The binder covers a largely helical patch on an anti-sigma factor antagonist from Paracoccus. Leucine, isoleucine, valine and methionine side chains make the middle of this patch greasy, while serines, an aspartate, a lysine and an arginine lie around its rim.

Target sequence: MELAATDDGETTLITLQETRIDAANATYFKDRMREVIADHGKPVLLDLCRVDFMDSSGLGALIAVLKGMPPGLTLTLCNATSNVQRVFKLTRMDSVFRILPSHKQDETG

Starting binder: MNFEEEFKKLSRDEKKEMIIEKLKEIGENAKTVEELENAEWEFLELLAQASEEEENGDSDEEYKLLTFLFFDQSEEAMEVFKKRMAQ

Modelled complex:
């Protein structure tokens, strides 16, 4: 599991370099996220722009990361791809996670 | 019977109990990992739909709580399934 983390003084931007979060890497994803979050100690913006697939194990791991956030630190998601956005919509994850809106693909019809 | 109408009548504690019971049933009845996961996804989608129609600000906190419970119980369902398959 490869993560890119940059710190802009107020938040840690974490970019996932993987195209999938699934049963094969869900535990490693969870563990790596917890390590980076603990090391930086700041609110997290998780960039999902490279992730094209997420199954129930991947979603469960993302939930586990949220549950494990240190007190006072927030987790925000951004740049979910269309496939991941569909998963989030079907499971109502916008009520569970703070998700930034897409700048090009809004819901107005 | 309409799942959505029955779910909305339940208290928060009754909703939690129903989630626990449903996931236990899935773990006890599934014949493959794929069947287990598909049944859990279908149930999560039903929960999401039923909760969406109650929309005021307070229902979002409830759904978050139920979601945390769902995934905790999903882990238990997998353990039940594995024990059944190992015999």
């Amino acid at each position: 599991m490869e993560l890119a983390a940059t710190d802009d003084g107020e938040t840690t931007l974490i970019t996932l370099q993987e195209t999938r979060i699934d049963a094969a890497n869900a535990t490693y994803f969870k563990d790596r996220m917890r390590e980076v979050i603990a090391d930086h100690g700041k609110p997290v913006l998780l960039d999902l722009c490279r992730v094209d697939f997420m199954d129930s194990s991947g979603l469960g791991a993302l939930i586990a990361v949220l549950k494990g956030m240190p007190p006072g630190l927030t987790l925000t998601l951004c740049n979910a791809t269309s496939n991941v956005q569909r998963v989030f919509k079907l499971t109502r994850m916008d009520s569970v996670f703070r998700i930034l809106p897409s700048h090009k693909q809004d819901e107005t019809g | 019977m309409n799942f959505e109408e029955e779910f909305k009548k339940l208290s928060r504690d009754e909703k939690k109990e129903m989630i626990i019971e449903k996931l236990k049933e899935i773990g006890e009845n599934a014949k493959t990992v794929e069947e287990l996961e598909n049944a859990e996804w279908e149930f999560l989608e039903l929960l999401a739909q039923a909760s969406e129609e109650e929309e005021n600000g307070d229902s979002d906190e409830e759904y978050k709580l139920l979601t945390f419970l769902f995934f905790d119980q999903s882990e238990e369902a997998m353990e039940v399934f594995k024990k059944r398959m190992a015999q």

Every structure and binding effect described here is inferred by computation, and none has been observed in an experiment. The binder meets the target with its third and fourth helices. In each round, a script makes a few substitutions in the binder, and the result is compared with the running best, initially the starting design.

## Round 1: positions 37, 51 and 63

The substitutions are E to H at position 37, S to D at position 51 and Y to E at position 63. E37 grazes the target's S56 and S57, and S51 has a backbone hydrogen bond to its R92. Y63 hydrogen-bonds to the backbone of the target's T91 and rests against R92 and V96.

Predicted binding is sharply reduced, and the variant cannot be placed reliably on the target. Trading an aromatic ring for a charge beside the target's V96 may be costly, but any of the three could be responsible.

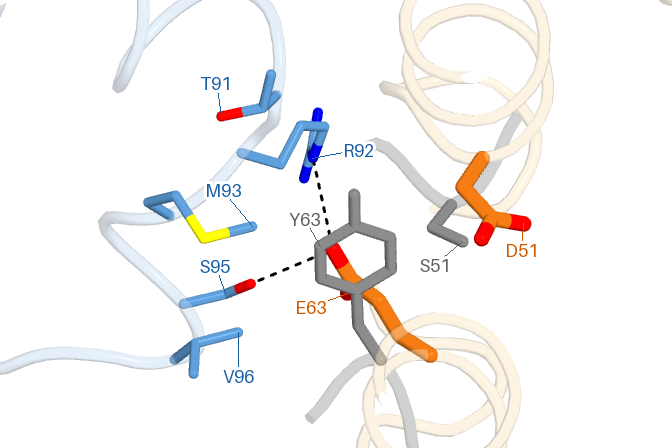
Y to E at position 63 and S to D at position 51 near the target's T91, R92 and V96, with old side chains gray, new ones orange and target residues blue. Dashes in these pictures mark polar contacts in a single prediction; the discussion ignores those that don't recur across predictions.

## Round 2: positions 45 and 48

Next come E to R at position 45 and A to I at position 48, both in the third helix. E45 lies against the target's L90, and A48 against its T91.

The pair leaves predicted binding greatly reduced, with no trustworthy arrangement of the complex. Isoleucine may be too bulky for the alanine's space, or the arginine may be repelled by the target's nearby R92.

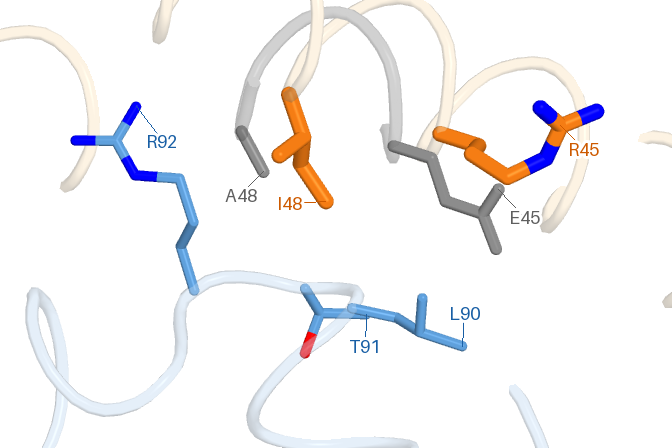
A to I at position 48 and E to R at position 45, with the target's L90, T91 and R92.

## Round 3: positions 41, 63 and 72

This round tries W to L at position 41, Y to M at position 63 and D to W at position 72. W41 spans the target's D55, S56, L59, V87 and T91. Y63 holds the target's T91 backbone, and D72 forms a salt bridge with its K67.

Again predicted binding is much reduced, and the binder's placement is uncertain. Neither the hydrogen bond nor the salt bridge is available to the new side chains, so the leucine need not be the cause.

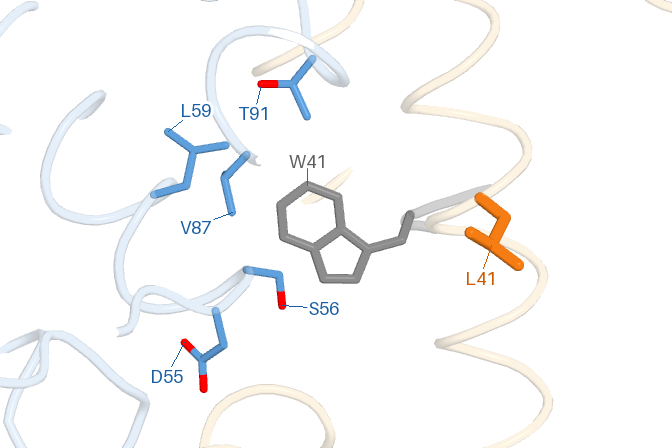
W to L at position 41, laid onto the earlier pose, with the target's D55, S56, L59, V87 and T91.

## Round 4: positions 20, 41 and 55

Here the binder takes I to T at position 20, W to M at position 41 and E to P at position 55, in a loop. Of the old residues, only W41 has lasting contact, across the target's D55, S56, L59, V87 and T91.

Predicted binding is improved, and this becomes the running best. M41 keeps the target's D55, S56 and L59, while T20 and P55 stay off the interface. The binder's E37 now meets the target's D55 and hydrogen-bonds to S56. A slimmer, flexible methionine may let the helix settle closer, though the other substitutions could contribute.

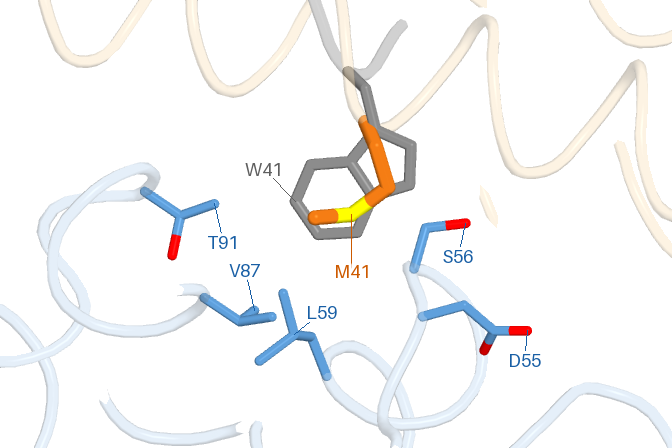
W to M at position 41, with the target's D55, S56, L59, V87 and T91.

## Round 5: positions 37, 68 and 72

The changes are E to R at position 37, F to V at position 68 and D to R at position 72. E37 hydrogen-bonds to the side chains and backbone of the target's S56 and S57, despite the like charge of D55 nearby. F68 covers the target's I63, L66 and K67, and D72 pairs with that lysine.

The result is heavily reduced predicted binding, without a dependable pose. Arginine cannot accept hydrogen bonds as glutamate does, valine covers less than phenylalanine, and R72 would face a positive charge. All three are plausible causes.

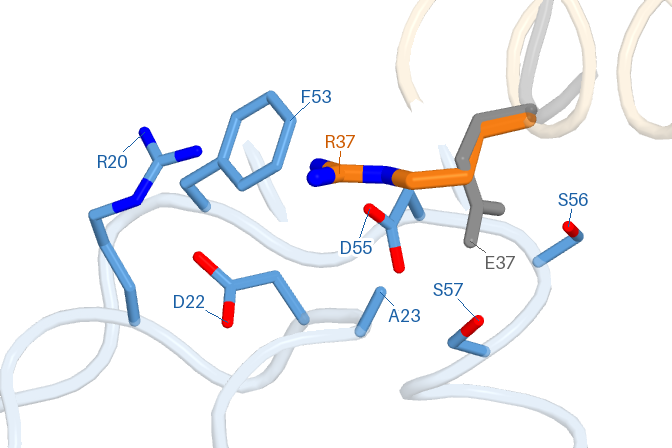
E to R at position 37, laid onto the earlier pose, near the target's A23, D55, S56 and S57.

## Round 6: positions 44, 75 and 82

This variant carries L to W at position 44, E to R at position 75 and K to H at position 82. L44 touches the target's T91, E75 skims its K30, and K82 has no regular partner.

Predicted binding is reduced by a wide margin. W44 reaches the target's L59 and M93 as well as T91, while R75 and H82 make no lasting contact. However, the binder's E37 loses hydrogen bonds to the target's serines, and Y63 no longer rests on T91. The large ring may prop the surfaces apart.

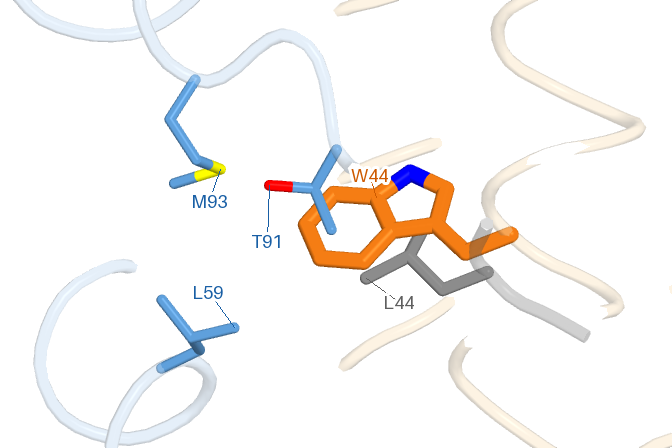
L to W at position 44, with the target's L59, T91 and M93.

## Round 7: positions 71 and 78

Both substitutions are in the fourth helix: F to S at position 71 and M to F at position 78. F71 lies across the target's S56, L59, G60 and I63, while M78 just brushes its A23 and S57.

Predicted binding is severely reduced, and no convincing complex emerges. Glycine has no side chain, so the target's G60 leaves room for a flat ring that serine probably cannot replace. F78 may also play a part.

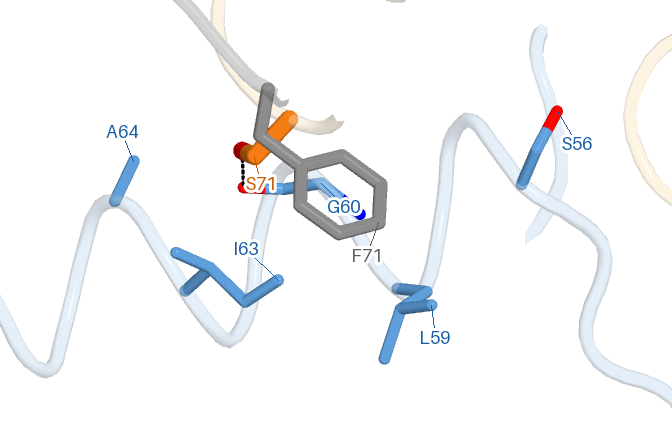
F to S at position 71, with the target's S56, L59, G60, I63 and A64.

## Round 8: positions 51 and 68

S to D at position 51 returns, now with F to Y at position 68. S51 bonds through its backbone to the target's R92, and F68 sits on its I63, L66 and K67.

Together they give strongly reduced predicted binding and an unresolved pose. The tyrosine's added hydroxyl could interfere, but D51 also appeared in round 1. An acid here may be unfavorable despite the target's neighboring arginine.

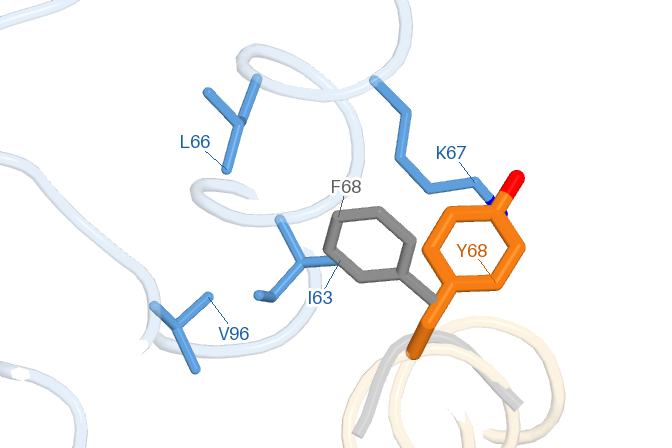
F to Y at position 68, laid onto the earlier pose, with the target's I63, L66, K67 and V96.

## Round 9: positions 59, 71 and 78

Now the edits are S to I at position 59, F to L at position 71 and M to F at position 78. S59 and M78 only graze the target, near R92 and near A23 and S57 respectively. F71 covers the target's surface around G60.

Once more, predicted binding is far reduced, with no reliable placement. Leucine is greasy but lacks a flat face, which may matter. Because round 7 also included F78, position 71 cannot take the blame alone.

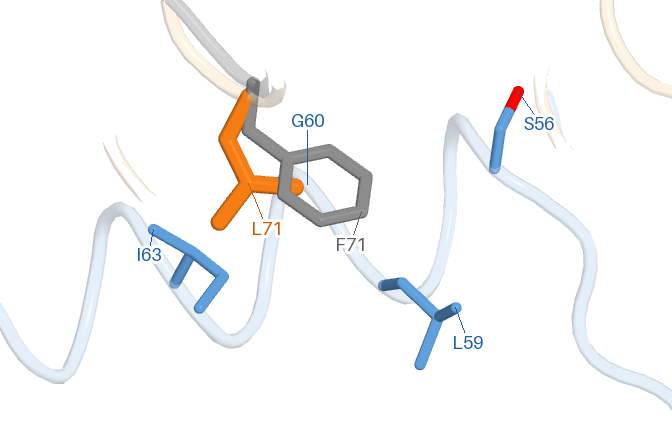
F to L at position 71, laid onto the earlier pose, with the target's S56, L59, G60 and I63.

## Round 10: positions 60 and 67

This round makes D to K at position 60 and T to V at position 67. D60 has a salt bridge with the target's R92, and T67 sits against its I63 and V96.

With these, predicted binding is improved, giving a new running best. K60 gives up the bridge and only skims the target's R92 and S95, while V67 adds the target's M93 to its contacts. Valine resembles threonine with a methyl in place of the hydroxyl, which likely suits these nonpolar neighbors, although this round does not separate the two changes.

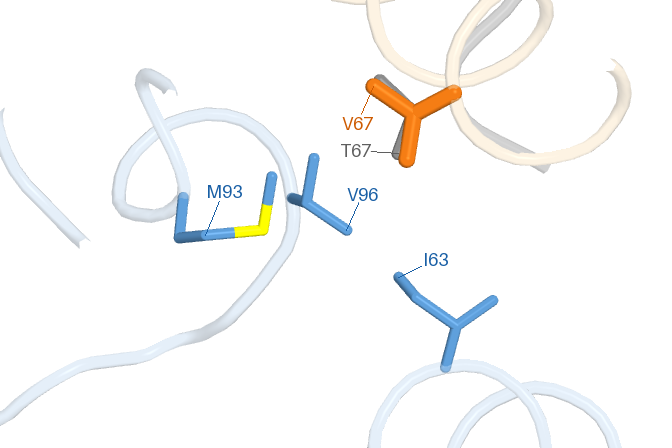
T to V at position 67, with the target's I63, M93 and V96.

## Round 11: positions 2, 45 and 78

The substitutions are N to S at position 2, E to I at position 45 and M to H at position 78. N2 is off the interface, E45 leans on the target's L90, and M78 brushes its A23 and S57.

Predicted binding is improved, and all three are carried forward in the running best. I45 still meets the target's L90, H78 grazes S57, and S2 stays clear. The binder's E37 also gains contact with the target's A23. A hydrocarbon is a natural partner for leucine, making I45 a plausible but unproven source of the gain.

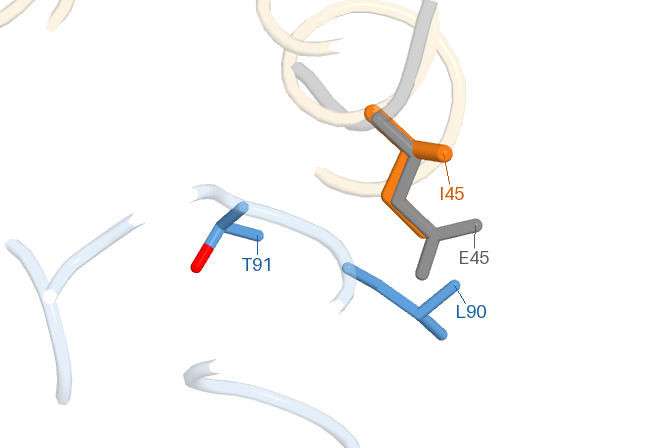
E to I at position 45, with the target's L90 and T91.

## Round 12: positions 21, 42 and 59

Next are E to K at position 21, E to M at position 42 and S to A at position 59. None of the old residues touches the target consistently.

Predicted binding is essentially unchanged, so the running best stands. The new side chains also stay off the target, which probably explains the tolerance. The binder's E37 slips off the target's A23, and M41 off S56, at no evident cost.

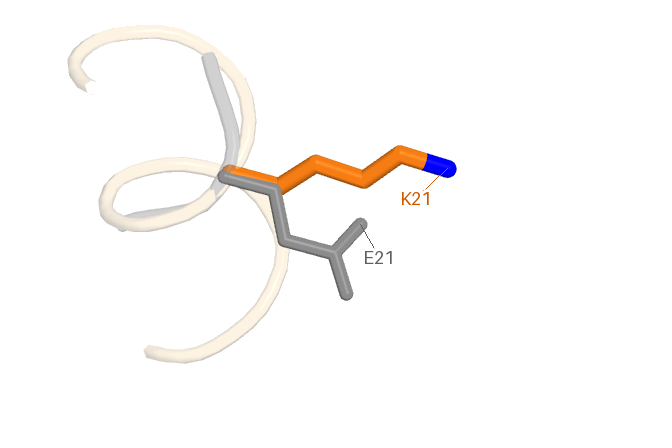
E to K at position 21, with no target residue close enough to draw.

## Round 13: positions 52, 74 and 80

Three alanines go in: E to A at position 52, S to A at position 74 and V to A at position 80. E52 lightly touches the target's R92, and the others have no steady partner.

They leave predicted binding about unchanged and are not kept. A52 settles against the target's R92, but the binder's E37, M41 and F71 each lose a contact with the target's S56. These small shifts may offset one another.

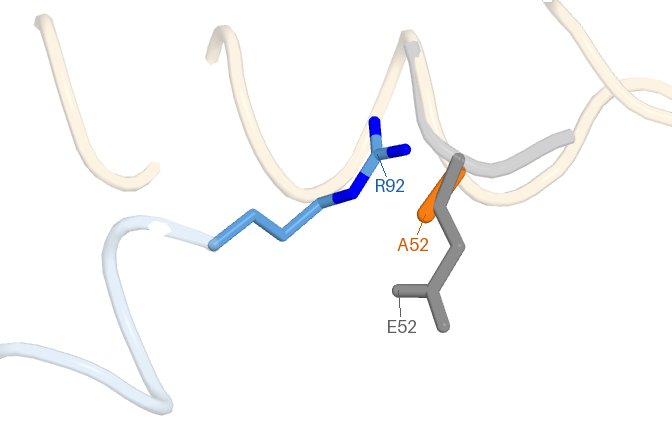
E to A at position 52, beside the target's R92.

## Round 14: positions 41, 52 and 63

This variant has M to A at position 41, E to M at position 52 and Y to F at position 63. M41 covers the target's D55, S56, L59 and V87, and E52 skims its R92. Y63 bonds to the target's T91 backbone and lies on R92 and V96.

Predicted binding is greatly reduced, and the binder adopts a different pose. A41 now meets the target's G60, M52 its L90 and R92, and F63 its S95 and V96. Losing both the methionine's bulk and the tyrosine's hydroxyl may remove the anchors that set the orientation.

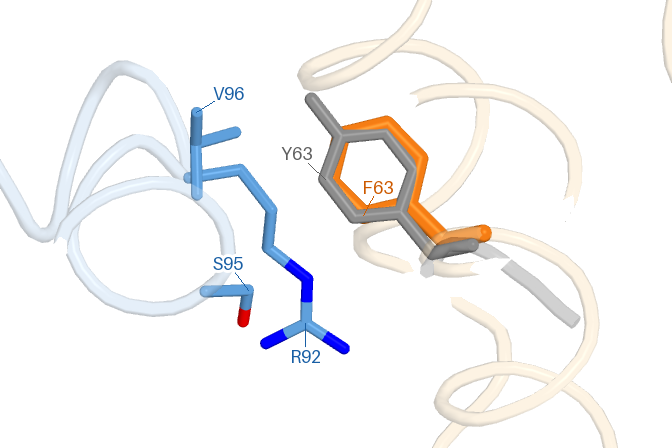
Y to F at position 63, with the old binder laid onto the new pose, near the target's R92, S95 and V96.

## Round 15: positions 60, 73 and 74

The edits are K to D at position 60, Q to E at position 73 and S to A at position 74. K60 rests on the target's S95, while Q73 and S74 lack regular contacts.

Predicted binding comes out effectively unchanged, and the running best stays. D60 restores the salt bridge with the target's R92 and hydrogen-bonds to S95. Exposed salt bridges often add little because water competes for both partners. The result also suggests that V67 supplied the gain in round 10.

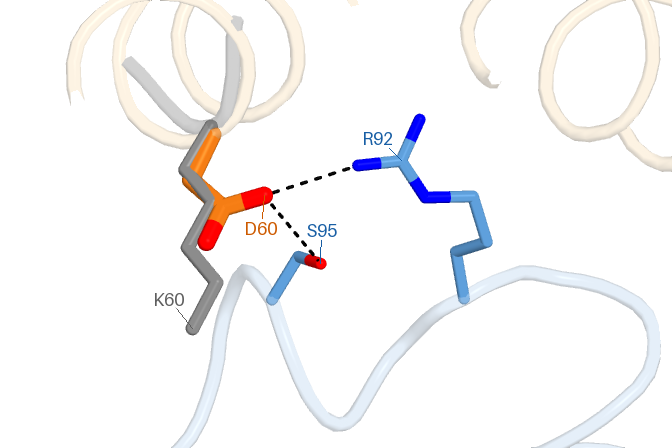
K to D at position 60, with the target's R92 and S95.

## Round 16: positions 33, 60 and 71

Here the changes are V to I at position 33, K to E at position 60 and F to I at position 71. V33 grazes the target's A23, K60 touches its S95, and F71 spans S56, L59, G60 and I63.

Predicted binding is reduced. I33 and E60 keep their predecessors' contacts, but I71 reaches only the target's G60 and I63. The binder's E37, M41 and V67 also lose the target's A23, L59 and M93, respectively. Removing the ring seems the likeliest cause, consistent with rounds 7 and 9.

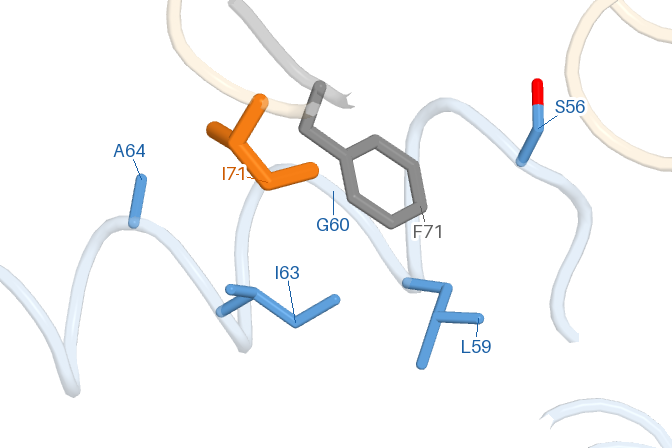
F to I at position 71, with the target's S56, L59, G60, I63 and A64.

## Round 17: positions 37, 48 and 51

This round brings E to S at position 37, A to W at position 48 and S to E at position 51. E37 hydrogen-bonds to the target's S56 and S57, A48 nestles against its T91 and R92, and S51 skims R92.

The combination leaves predicted binding drastically reduced and the pose undetermined. Serine is probably too short to replace the glutamate's bonds. Bulk at position 48 echoes round 2, and an acid at position 51 echoes rounds 1 and 8.

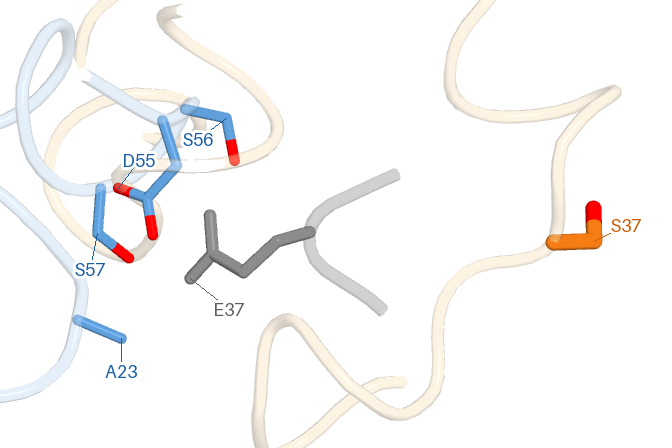
E to S at position 37, laid onto the earlier pose, with the target's A23, D55, S56 and S57.

## Round 18: positions 52, 63 and 68

The substitutions are E to R at position 52, Y to W at position 63 and F to Y at position 68. E52 brushes the target's R92, Y63 engages its T91 backbone, R92 and V96, and F68 covers its I63, L66 and K67.

Predicted binding is roughly unchanged, so these are not adopted. R52 still only grazes the target's R92. W63 lies against that arginine and bonds to its backbone, suggesting that another ring with a hydrogen-bond donor can serve. Y68 keeps the target's I63 and K67. Elsewhere, the binder's S51 gains a hydrogen bond to R92, while A48 loses R92 and E37 loses the target's A23. The tolerance of Y68 points toward D51 as the problem in round 8, although the surrounding design differs.

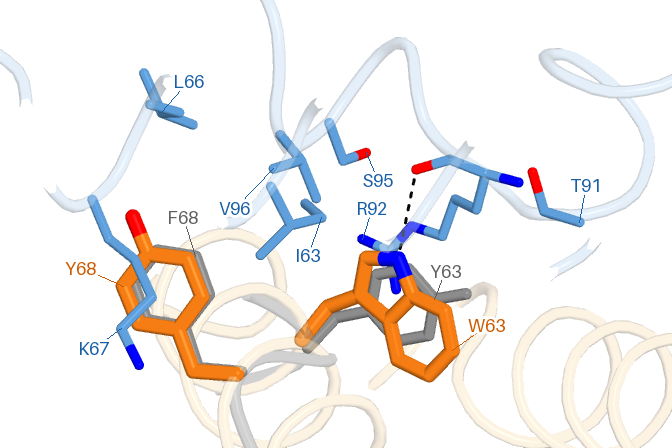
Y to W at position 63 and F to Y at position 68, near the target's I63, L66, K67, T91, R92 and V96.

## What this target wants

The overall best comes from round 11. Its predicted binding is greatly improved over the start, and its interface is modelled with confidence. It combines T20, M41 and P55 from round 4, K60 and V67 from round 10, and S2, I45 and H78 from round 11.

Final binder: MSFEEEFKKLSRDEKKEMITEKLKEIGENAKTVEELENAEMEFLILLAQASEEEPNGDSKEEYKLLVFLFFDQSEEAHEVFKKRMAQ

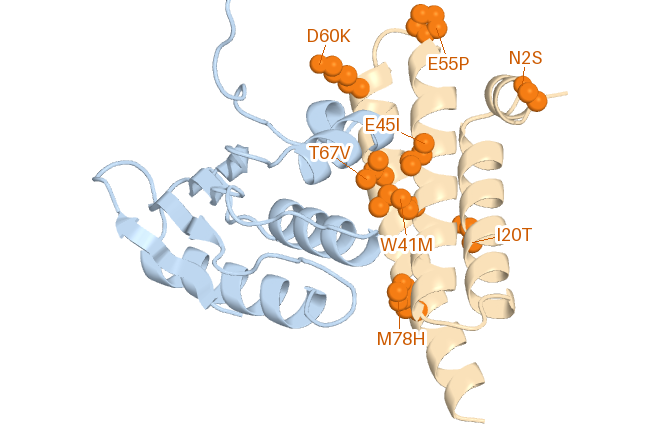
The whole final complex, with the target pale blue, the binder pale orange and side chains that differ from the start as orange spheres.

The predictions favor a closely fitted nonpolar center. On the binder's third helix, that means a flexible methionine at position 41 against the target's L59 and V87, leucine at 44 and a small alanine at 48 against T91, and isoleucine at 45 against L90. On the fourth helix, it means valine at 67 among the target's I63, M93 and V96, an aromatic ring at 68 over I63 and K67, and phenylalanine at 71 over G60.

At the rim, the favored designs keep glutamate at position 37 to bond with the target's S56 and S57, joined at S56 by the binder's E40. They also keep a hydrogen-bonding ring at 63 beside the target's R92, and aspartate at 72 opposite its K67. Position 60 accepts either lysine or aspartate.

The predictions argue against extra bulk at 44 or 48, an acid at 51, alanine at 41, replacing E37, and losing the ring at 68 or 71 or the ring's donor at 63. Most of these changes were only tried alongside others, so each warning is an inference from the pattern.